# Fitting a minibinder to a barrier-to-autointegration factor-like protein

A glycine sat in a helix at the heart of this binding site, leaving a stretch of exposed backbone among bulkier neighbours. The target was the barrier-to-autointegration factor-like protein of Myripristis murdjan, possibly just one domain of it, and the binder was a 69-residue minibinder. All structures here were computed, and each effect reflects a prediction about the interface rather than a measurement.

Target sequence: MNSSNKHQNFVSKPMEDKAVTDMPGIRGALGKRLQKQGFDKAYMLLGKFVAHKKNTEKFAKWLRETFGASAQQADICTRSLQEWCEIFLSTPTSCLDTTTSRPDTPTSCLDTPTSW

Starting binder: TSEERQEKVVRTLIKVVDVVLELNNDDDDDDDDDDDIKDVIKYVLEILKSAPGDFSPVIEELEEILEKI

Co-folded model of the target and the binder:
Amino acid sequence: MNSSNKHQNFVSKPMEDKAVTDMPGIRGALGKRLQKQGFDKAYMLLGKFVAHKKNTEKFAKWLRETFGASAQQADICTRSLQEWCEIFLSTPTSCLDTTTSRPDTPTSCLDTPTSW
Amino acid sequence: TSEERQEKVVRTLIKVVDVVLELNNDDDDDDDDDDDIKDVIKYVLEILKSAPGDFSPVIEELEEILEKI
């Protein structure tokens, strides 16, 4: 499992004009299919991800259904985009952050506490 | 330098906005997609306004786009 090397290289640098095939999880036939559909640059996938409001499920589904990505390929790619955004695009006003990792749902970003 | 990295991130964000606007044209949904696009553009504007450097022409262009949608 070498996704950590390619992942770390991707998220440690600005995206610039990197080819889509440089993205973690995008290899071989998947990269060629993306390029044929006009997604030859990594920032194009970032745009799709951001247009889905960084919803990892929707973006990963789009990759699997439109380009035949495996679930693992889509997951790796989506996580790299999410982390890149967190590193280079972080803002203090985001409220979407950690609901996925905590069972305690009452956060100050949500409406009322769950104490009923 | 950190300025060079920030400039590269800004260039990437400009391209991202172009992609998002293209998606809005292809999706023939009604008003809901416009709200999502507005949120993306506002997010990019916050980053541009907080970044060091002179991105005023880009900020003005994005604000003009945001006003039209």

In the starting model, the binder's first helix ran from target Pro14 and Phe88 across that glycine, Gly47, to Lys48. Its second helix met target Val50, Lys53 and Leu89. Both chains had a Tyr43, so that residue is always identified by chain. Each mutant was made from the running best and compared with it.

## Around the target's glycine helix

The first mutant carried Val20→Gln in the binder's first helix, where the valine had rested against target Gly47. Predicted binding improved, and this became the running best. The glutamine only grazed target Gly47 and Lys48. Binder Asp36 gave up its salt bridge to target Lys53 and joined Val40 against target Ala51, while binder Tyr43 reached target Val50. A flexible, polar side chain may have let the second helix settle more favorably.

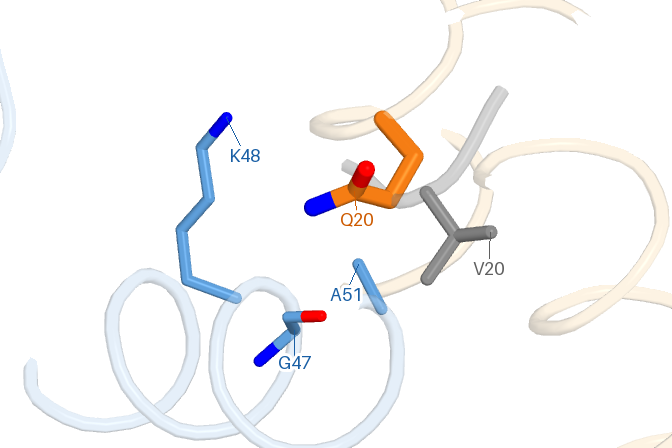
Val20→Gln near target Gly47, Lys48 and Ala51, with the old side chain in gray, the new one in orange and target residues in blue. The close-ups each come from a single predicted structure, whose polar contacts are dashed; a bond that most other predictions lack is treated as absent in the text.

Asp39→Thr + Glu46→Ser + Gly53→Thr came next. In the binder's second helix, Asp39 had formed a salt bridge with target Lys53 and Glu46 had brushed target Thr91, while Gly53, in a loop, had no lasting contact. The combination improved predicted binding and was carried forward. Thr39 lay against target Lys53 without the charge pairing, and neither Ser46 nor Thr53 held on to the target. The salt bridge was evidently dispensable in this combination, but no single mutation could be credited.

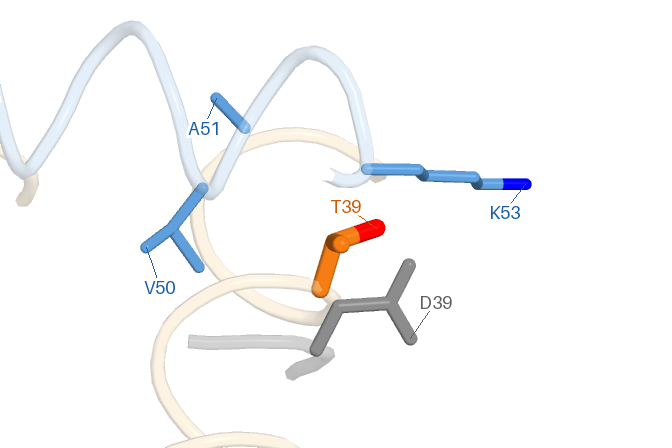
Asp39→Thr with target Val50, Ala51 and Lys53.

Val16→Phe enlarged a first-helix residue that had nestled against the target's Tyr43, Leu46 and Gly47. Predicted binding was reduced. The ring lay against target Met44, Gly47 and Lys48, and the whole binder shifted. New contacts formed, including binder Leu13 with target Leu46, but Arg5 left target Pro14 and Lys8 lost its salt bridge to target Glu16. The space over the glycine was probably too shallow for a ring.

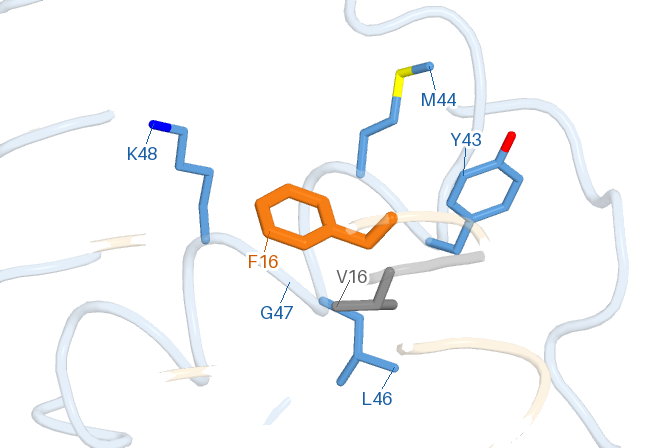
Val16→Phe among target Tyr43, Met44, Leu46, Gly47 and Lys48.

## The rim and the patch at Val50

Near the start of the first helix, Arg5→Tyr replaced a side chain that had touched target Pro14 and Phe88. This left predicted binding essentially unchanged, and the arginine stayed. The tyrosine kept the Pro14 contact but not the one with Phe88, and binder Val9 also reached Pro14. A positive charge did not appear necessary here.

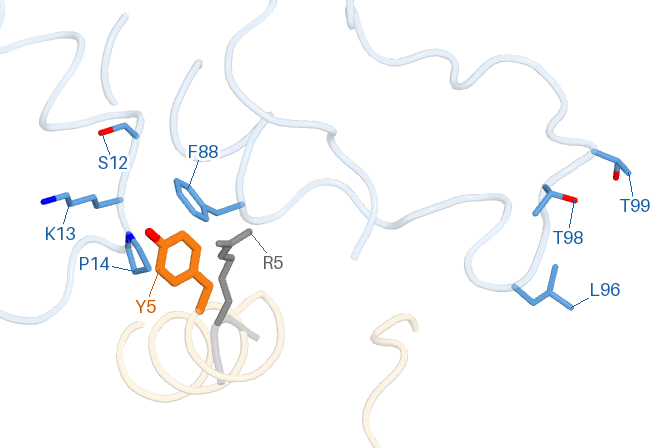
Arg5→Tyr with nearby target residues, including Pro14 and Phe88.

Val40→Leu lengthened a second-helix residue that had sat against target Val50 and Ala51. The mutant showed reduced predicted binding. Leucine still met Val50 but no longer Ala51. Valine branches close to the backbone and leucine one carbon farther out, so the shorter residue likely matched this patch more closely.

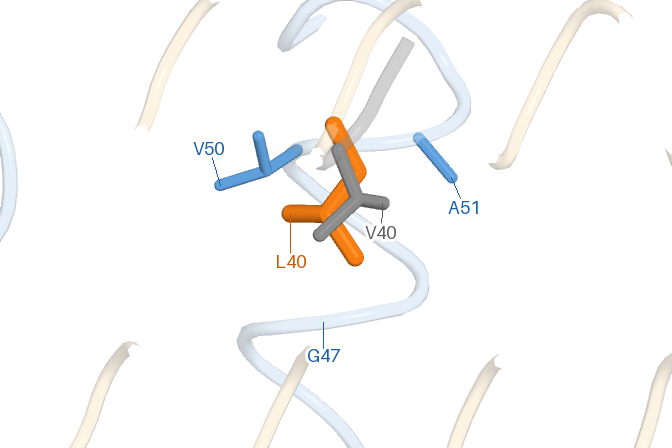
Val40→Leu beside target Gly47, Val50 and Ala51.

Thr1→His altered the binder's first residue, which had no persistent contact with the target. Predicted binding stayed about the same, so the mutation was set aside. The histidine just reached Trp116 at the target's C-terminus, and a glancing touch between two chain ends would be expected to add little.

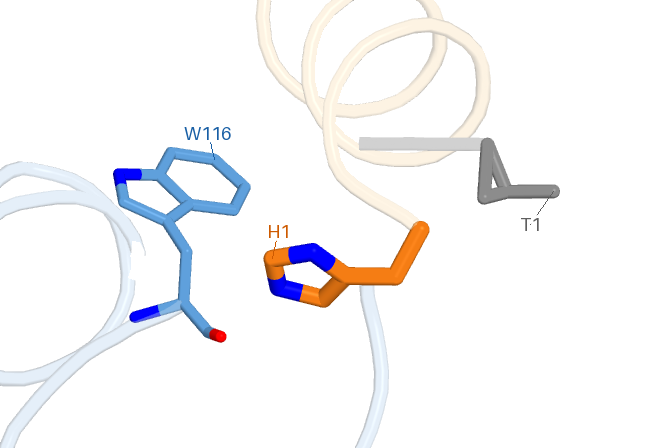
Thr1→His near target Trp116, with the old binder superimposed on the new pose.

Ser50→Gly removed a side chain in the binder's second helix that had stayed clear of the target. Again predicted binding was effectively unchanged, and serine was retained. The glycine made no lasting contact either. Glycine tends to destabilize helices, but no such cost was apparent here.

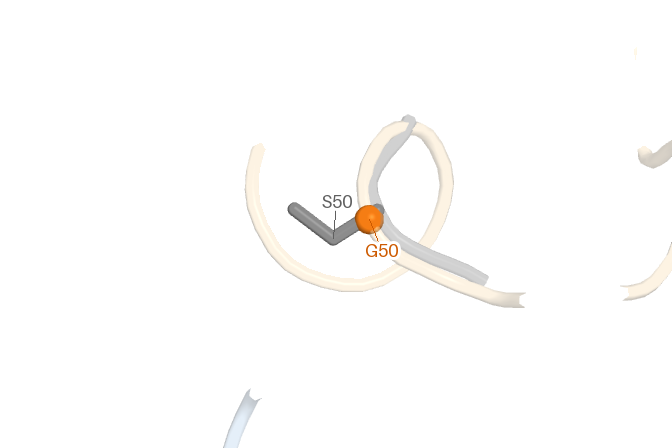
Ser50→Gly, with no target residue close enough to be drawn.

Arg5→Gln revisited the arginine that lay against target Pro14 and Phe88. The substitution made no appreciable difference to predicted binding and was not kept. Glutamine, like tyrosine, touched only Pro14. With charged, aromatic and neutral polar residues all faring alike, this looked like a tolerant rim position.

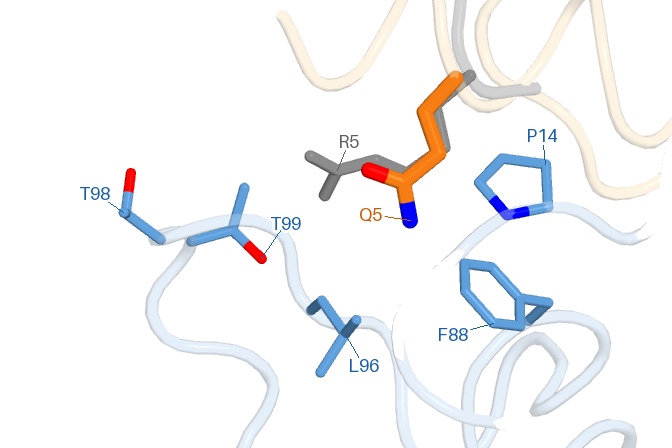
Arg5→Gln with nearby target residues, including Pro14 and Phe88.

Gln20→Ile put a branched hydrophobic residue where the glutamine had been lightly touching target Gly47, Lys48 and Ala51. Predicted binding was reduced. Isoleucine pressed more firmly against Gly47 and Ala51, so closer contact did not mean a better design. Both valine and isoleucine had now trailed glutamine, suggesting that a rigid, branched side chain here hindered the seating of the binder.

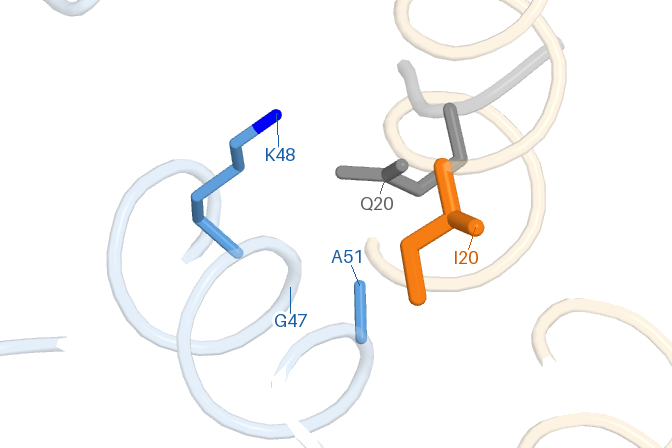
Gln20→Ile facing target Gly47, Lys48 and Ala51.

## The patch at Phe88 and Leu89

The binder's Tyr43, in the second helix, had spanned target Val50, Lys54 and Leu89 and made a hydrogen bond to Lys54. Replacing it, in Tyr43→Met, reduced predicted binding. Methionine touched Val50, Lys53 and Lys54 but lost both Leu89 and the hydrogen bond. Tyrosine probably suited the spot by offering a broad ring and a polar tip together, though this mutant could not separate the two.

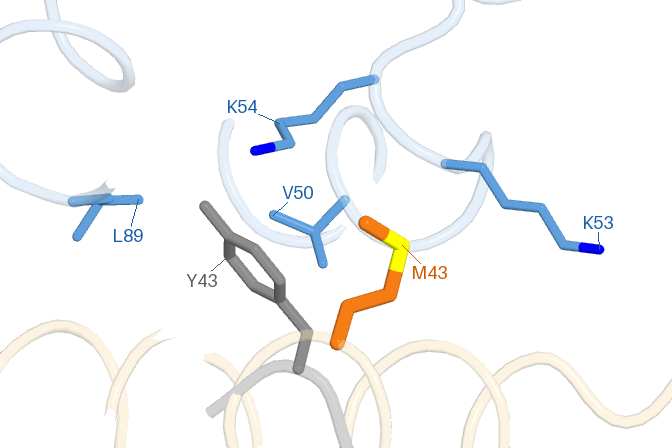
Binder Tyr43→Met among target Val50, Lys53, Lys54 and Leu89.

Val9→Ala + Asp36→Glu + Ile47→Thr involved both binder helices. Val9 had contacted target Trp84 and Phe88, Asp36 target Ala51, and Ile47 target Leu89. Together the mutations reduced predicted binding. Ala9 retained only Phe88, Thr47 still met Leu89, and Glu36 kept Ala51 while adding a salt bridge to target Lys48. Binder Arg5 also left target Pro14, and Thr12 lost its hydrogen bond to the backbone of target Glu16. Thinner hydrophobic coverage may have outweighed the new charge pair, but the individual effects remained unknown.

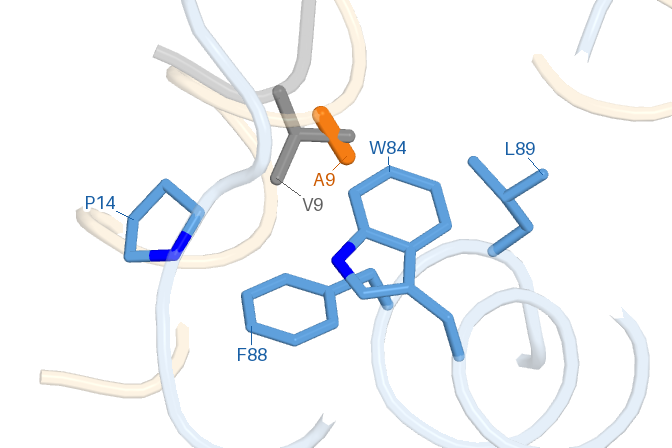
Val9→Ala with target Pro14, Trp84, Phe88 and Leu89.

## The N-terminus and the face of the first helix

Thr1→Ser trimmed a methyl group from the binder's first residue, which had not been engaging the target. Predicted binding improved, making this the new running best. Serine formed no stable contact either, and binder Thr12 lost its hydrogen bond to the backbone of target Glu16. The contacts did not explain the gain.

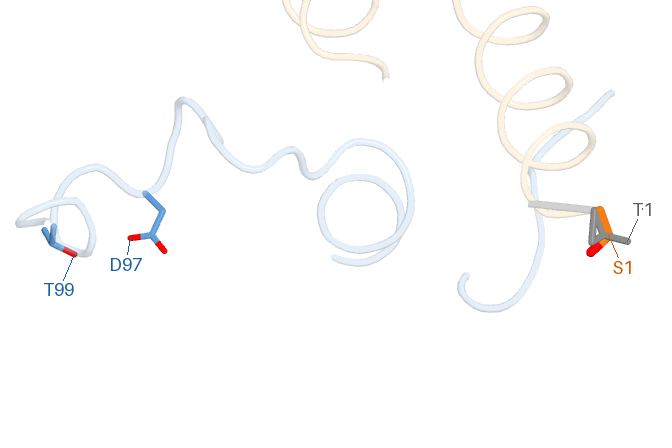
Thr1→Ser with target Asp97 and Thr99.

Val16→Ala shrank the residue seated against the target's Tyr43, Leu46 and Gly47. The result was reduced predicted binding. Alanine lost Leu46 and only skimmed the other two. Taken with the phenylalanine mutant, this pointed to a narrow size preference, with alanine leaving a gap and the ring displacing the binder.

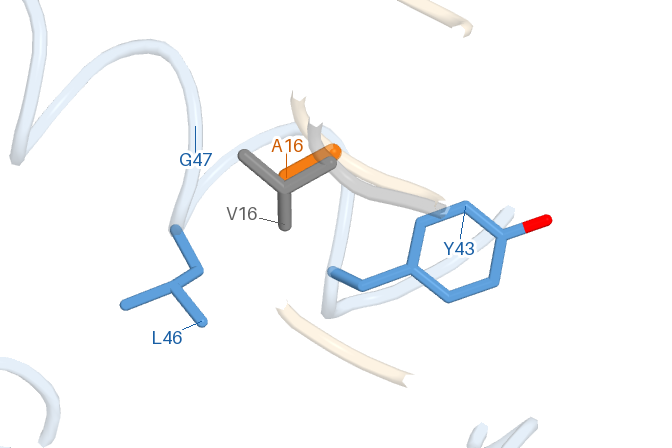
Val16→Ala over target Tyr43, Leu46 and Gly47.

Leu13→Ile swapped one isomer for another at a first-helix position touching target Leu89. Predicted binding was greatly reduced. Isoleucine still met Leu89, and binder Thr12 even regained its hydrogen bond to the target backbone, so the contacts offered no clear cause. Branching next to the backbone may have disturbed the helix or its fit against the rest of the binder.

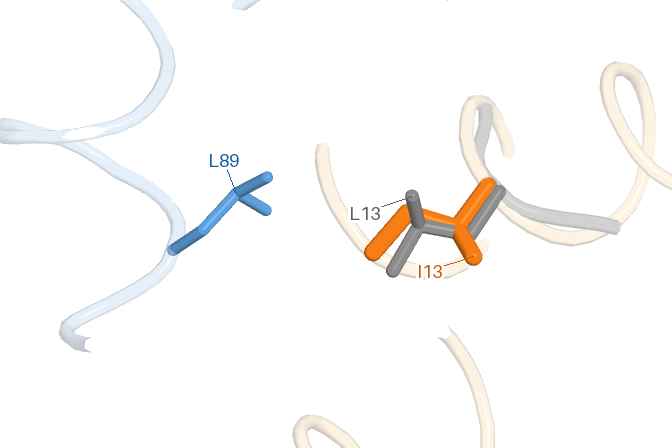
Leu13→Ile next to target Leu89.

Val19→Phe introduced a ring farther along the first helix, where valine had touched the target's Tyr43 and Met44. It improved predicted binding and joined the running best. Phe19 kept Met44 and reached target Phe39 in place of the tyrosine, while binder Ile47 picked up target Trp116. Unlike position 16, this position apparently had room for a ring, along with aromatic and methionine partners well suited to one.

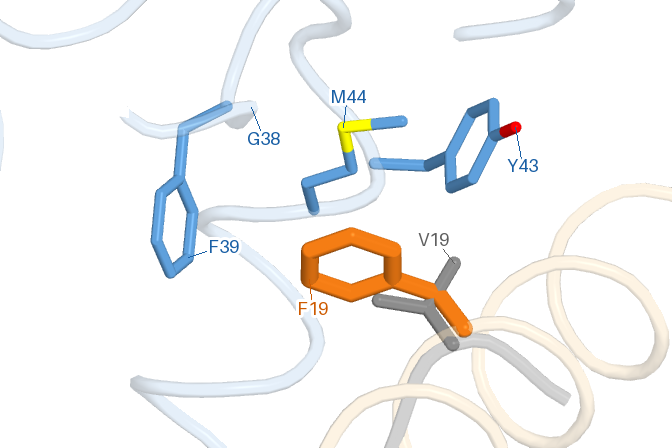
Val19→Phe with target Gly38, Phe39, Tyr43 and Met44.

Val16→Ala was then tried alongside Phe19, with the valine still lying against the target's Tyr43, Leu46 and Gly47. Once more, predicted binding was reduced. Alanine made only faint contact with target Tyr43 and Gly47, and binder Pro52 lost touch with target Trp116. The nearby ring did not seem to make up for the missing bulk.

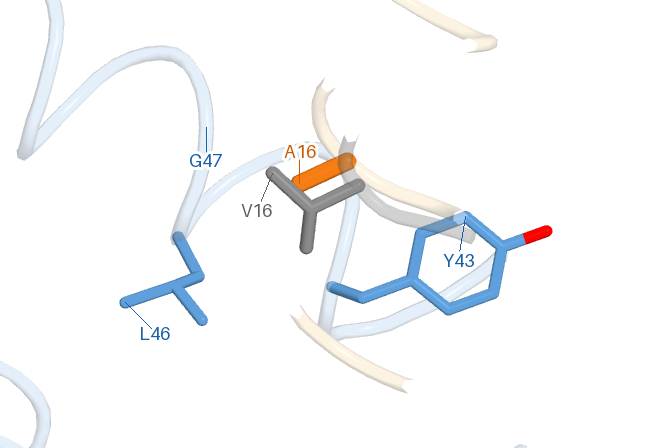
Val16→Ala with target Tyr43, Leu46 and Gly47.

Phe19→Ala removed the ring that had rested against target Phe39 and Met44. Predicted binding was reduced here too. Alanine fell short of Phe39 and scarcely reached the target's Tyr43 and Met44. With phenylalanine ahead of both valine and alanine, the likeliest reading was that this position benefited from a large hydrophobic surface.

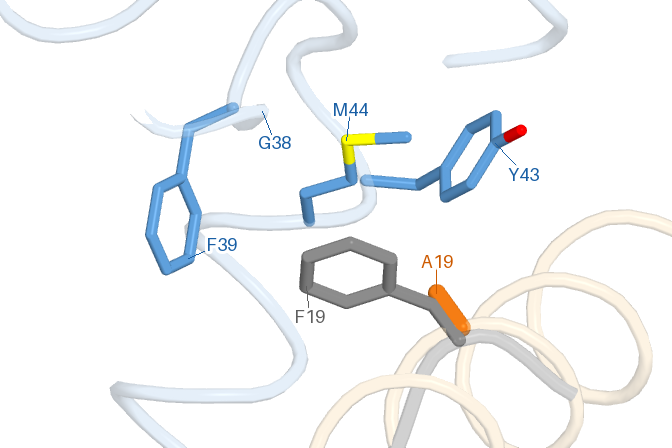
Phe19→Ala with target Gly38, Phe39, Tyr43 and Met44.

## The assembled interface

The best design overall carried Thr1→Ser + Val19→Phe + Val20→Gln + Asp39→Thr + Glu46→Ser + Gly53→Thr. Its predicted binding was greatly improved over the start, and its interface was modelled with confidence.

Final binder: SSEERQEKVVRTLIKVVDFQLELNNDDDDDDDDDDDIKTVIKYVLSILKSAPTDFSPVIEELEEILEKI

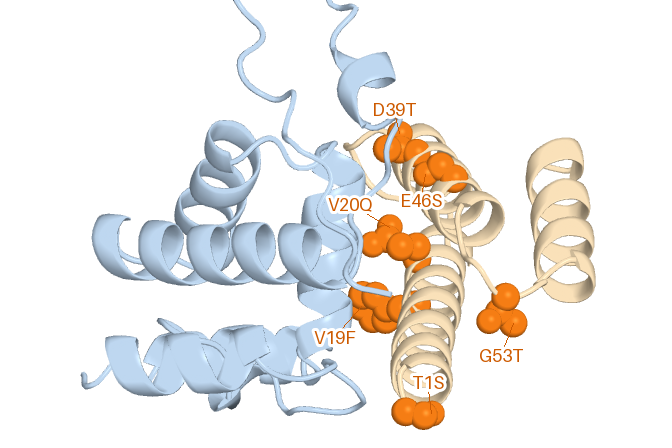
The final complex, with the target in pale blue, the binder in pale orange and the side chains that differ from the start as orange spheres.

## What this target wants from a binder

Along the binder's first helix, the predictions favored hydrophobic side chains of particular shapes: leucine at 13 against target Leu89, valine at 16 over Gly47, and phenylalanine at 19 reaching Phe39 and Met44. Position 20 did best with flexible, polar glutamine. On the second helix, they favored compact valine at 40 against target Val50 and Ala51, and tyrosine at 43 spanning Val50, Lys54 and Leu89.

Binder Val9 and Ile47 covered target Phe88, Leu89 and Trp116, but were tested only within a group. Salt bridges from binder Lys8, Lys15 and Asp36 to target Glu16, Asp17 and Lys48 bordered the final interface, their separate value untested. Binder positions 5 and 50 tolerated the changes tried, and serine was preferred at 1 for no evident reason.

Above all, the predictions argued against isoleucine at 13. They also disfavored a ring or alanine at 16, small residues at 19, valine or isoleucine at 20, leucine at 40 and methionine at 43. Overall they favored matching each side chain to the space available, with a compact residue over the target's glycine and a large one a helical turn away.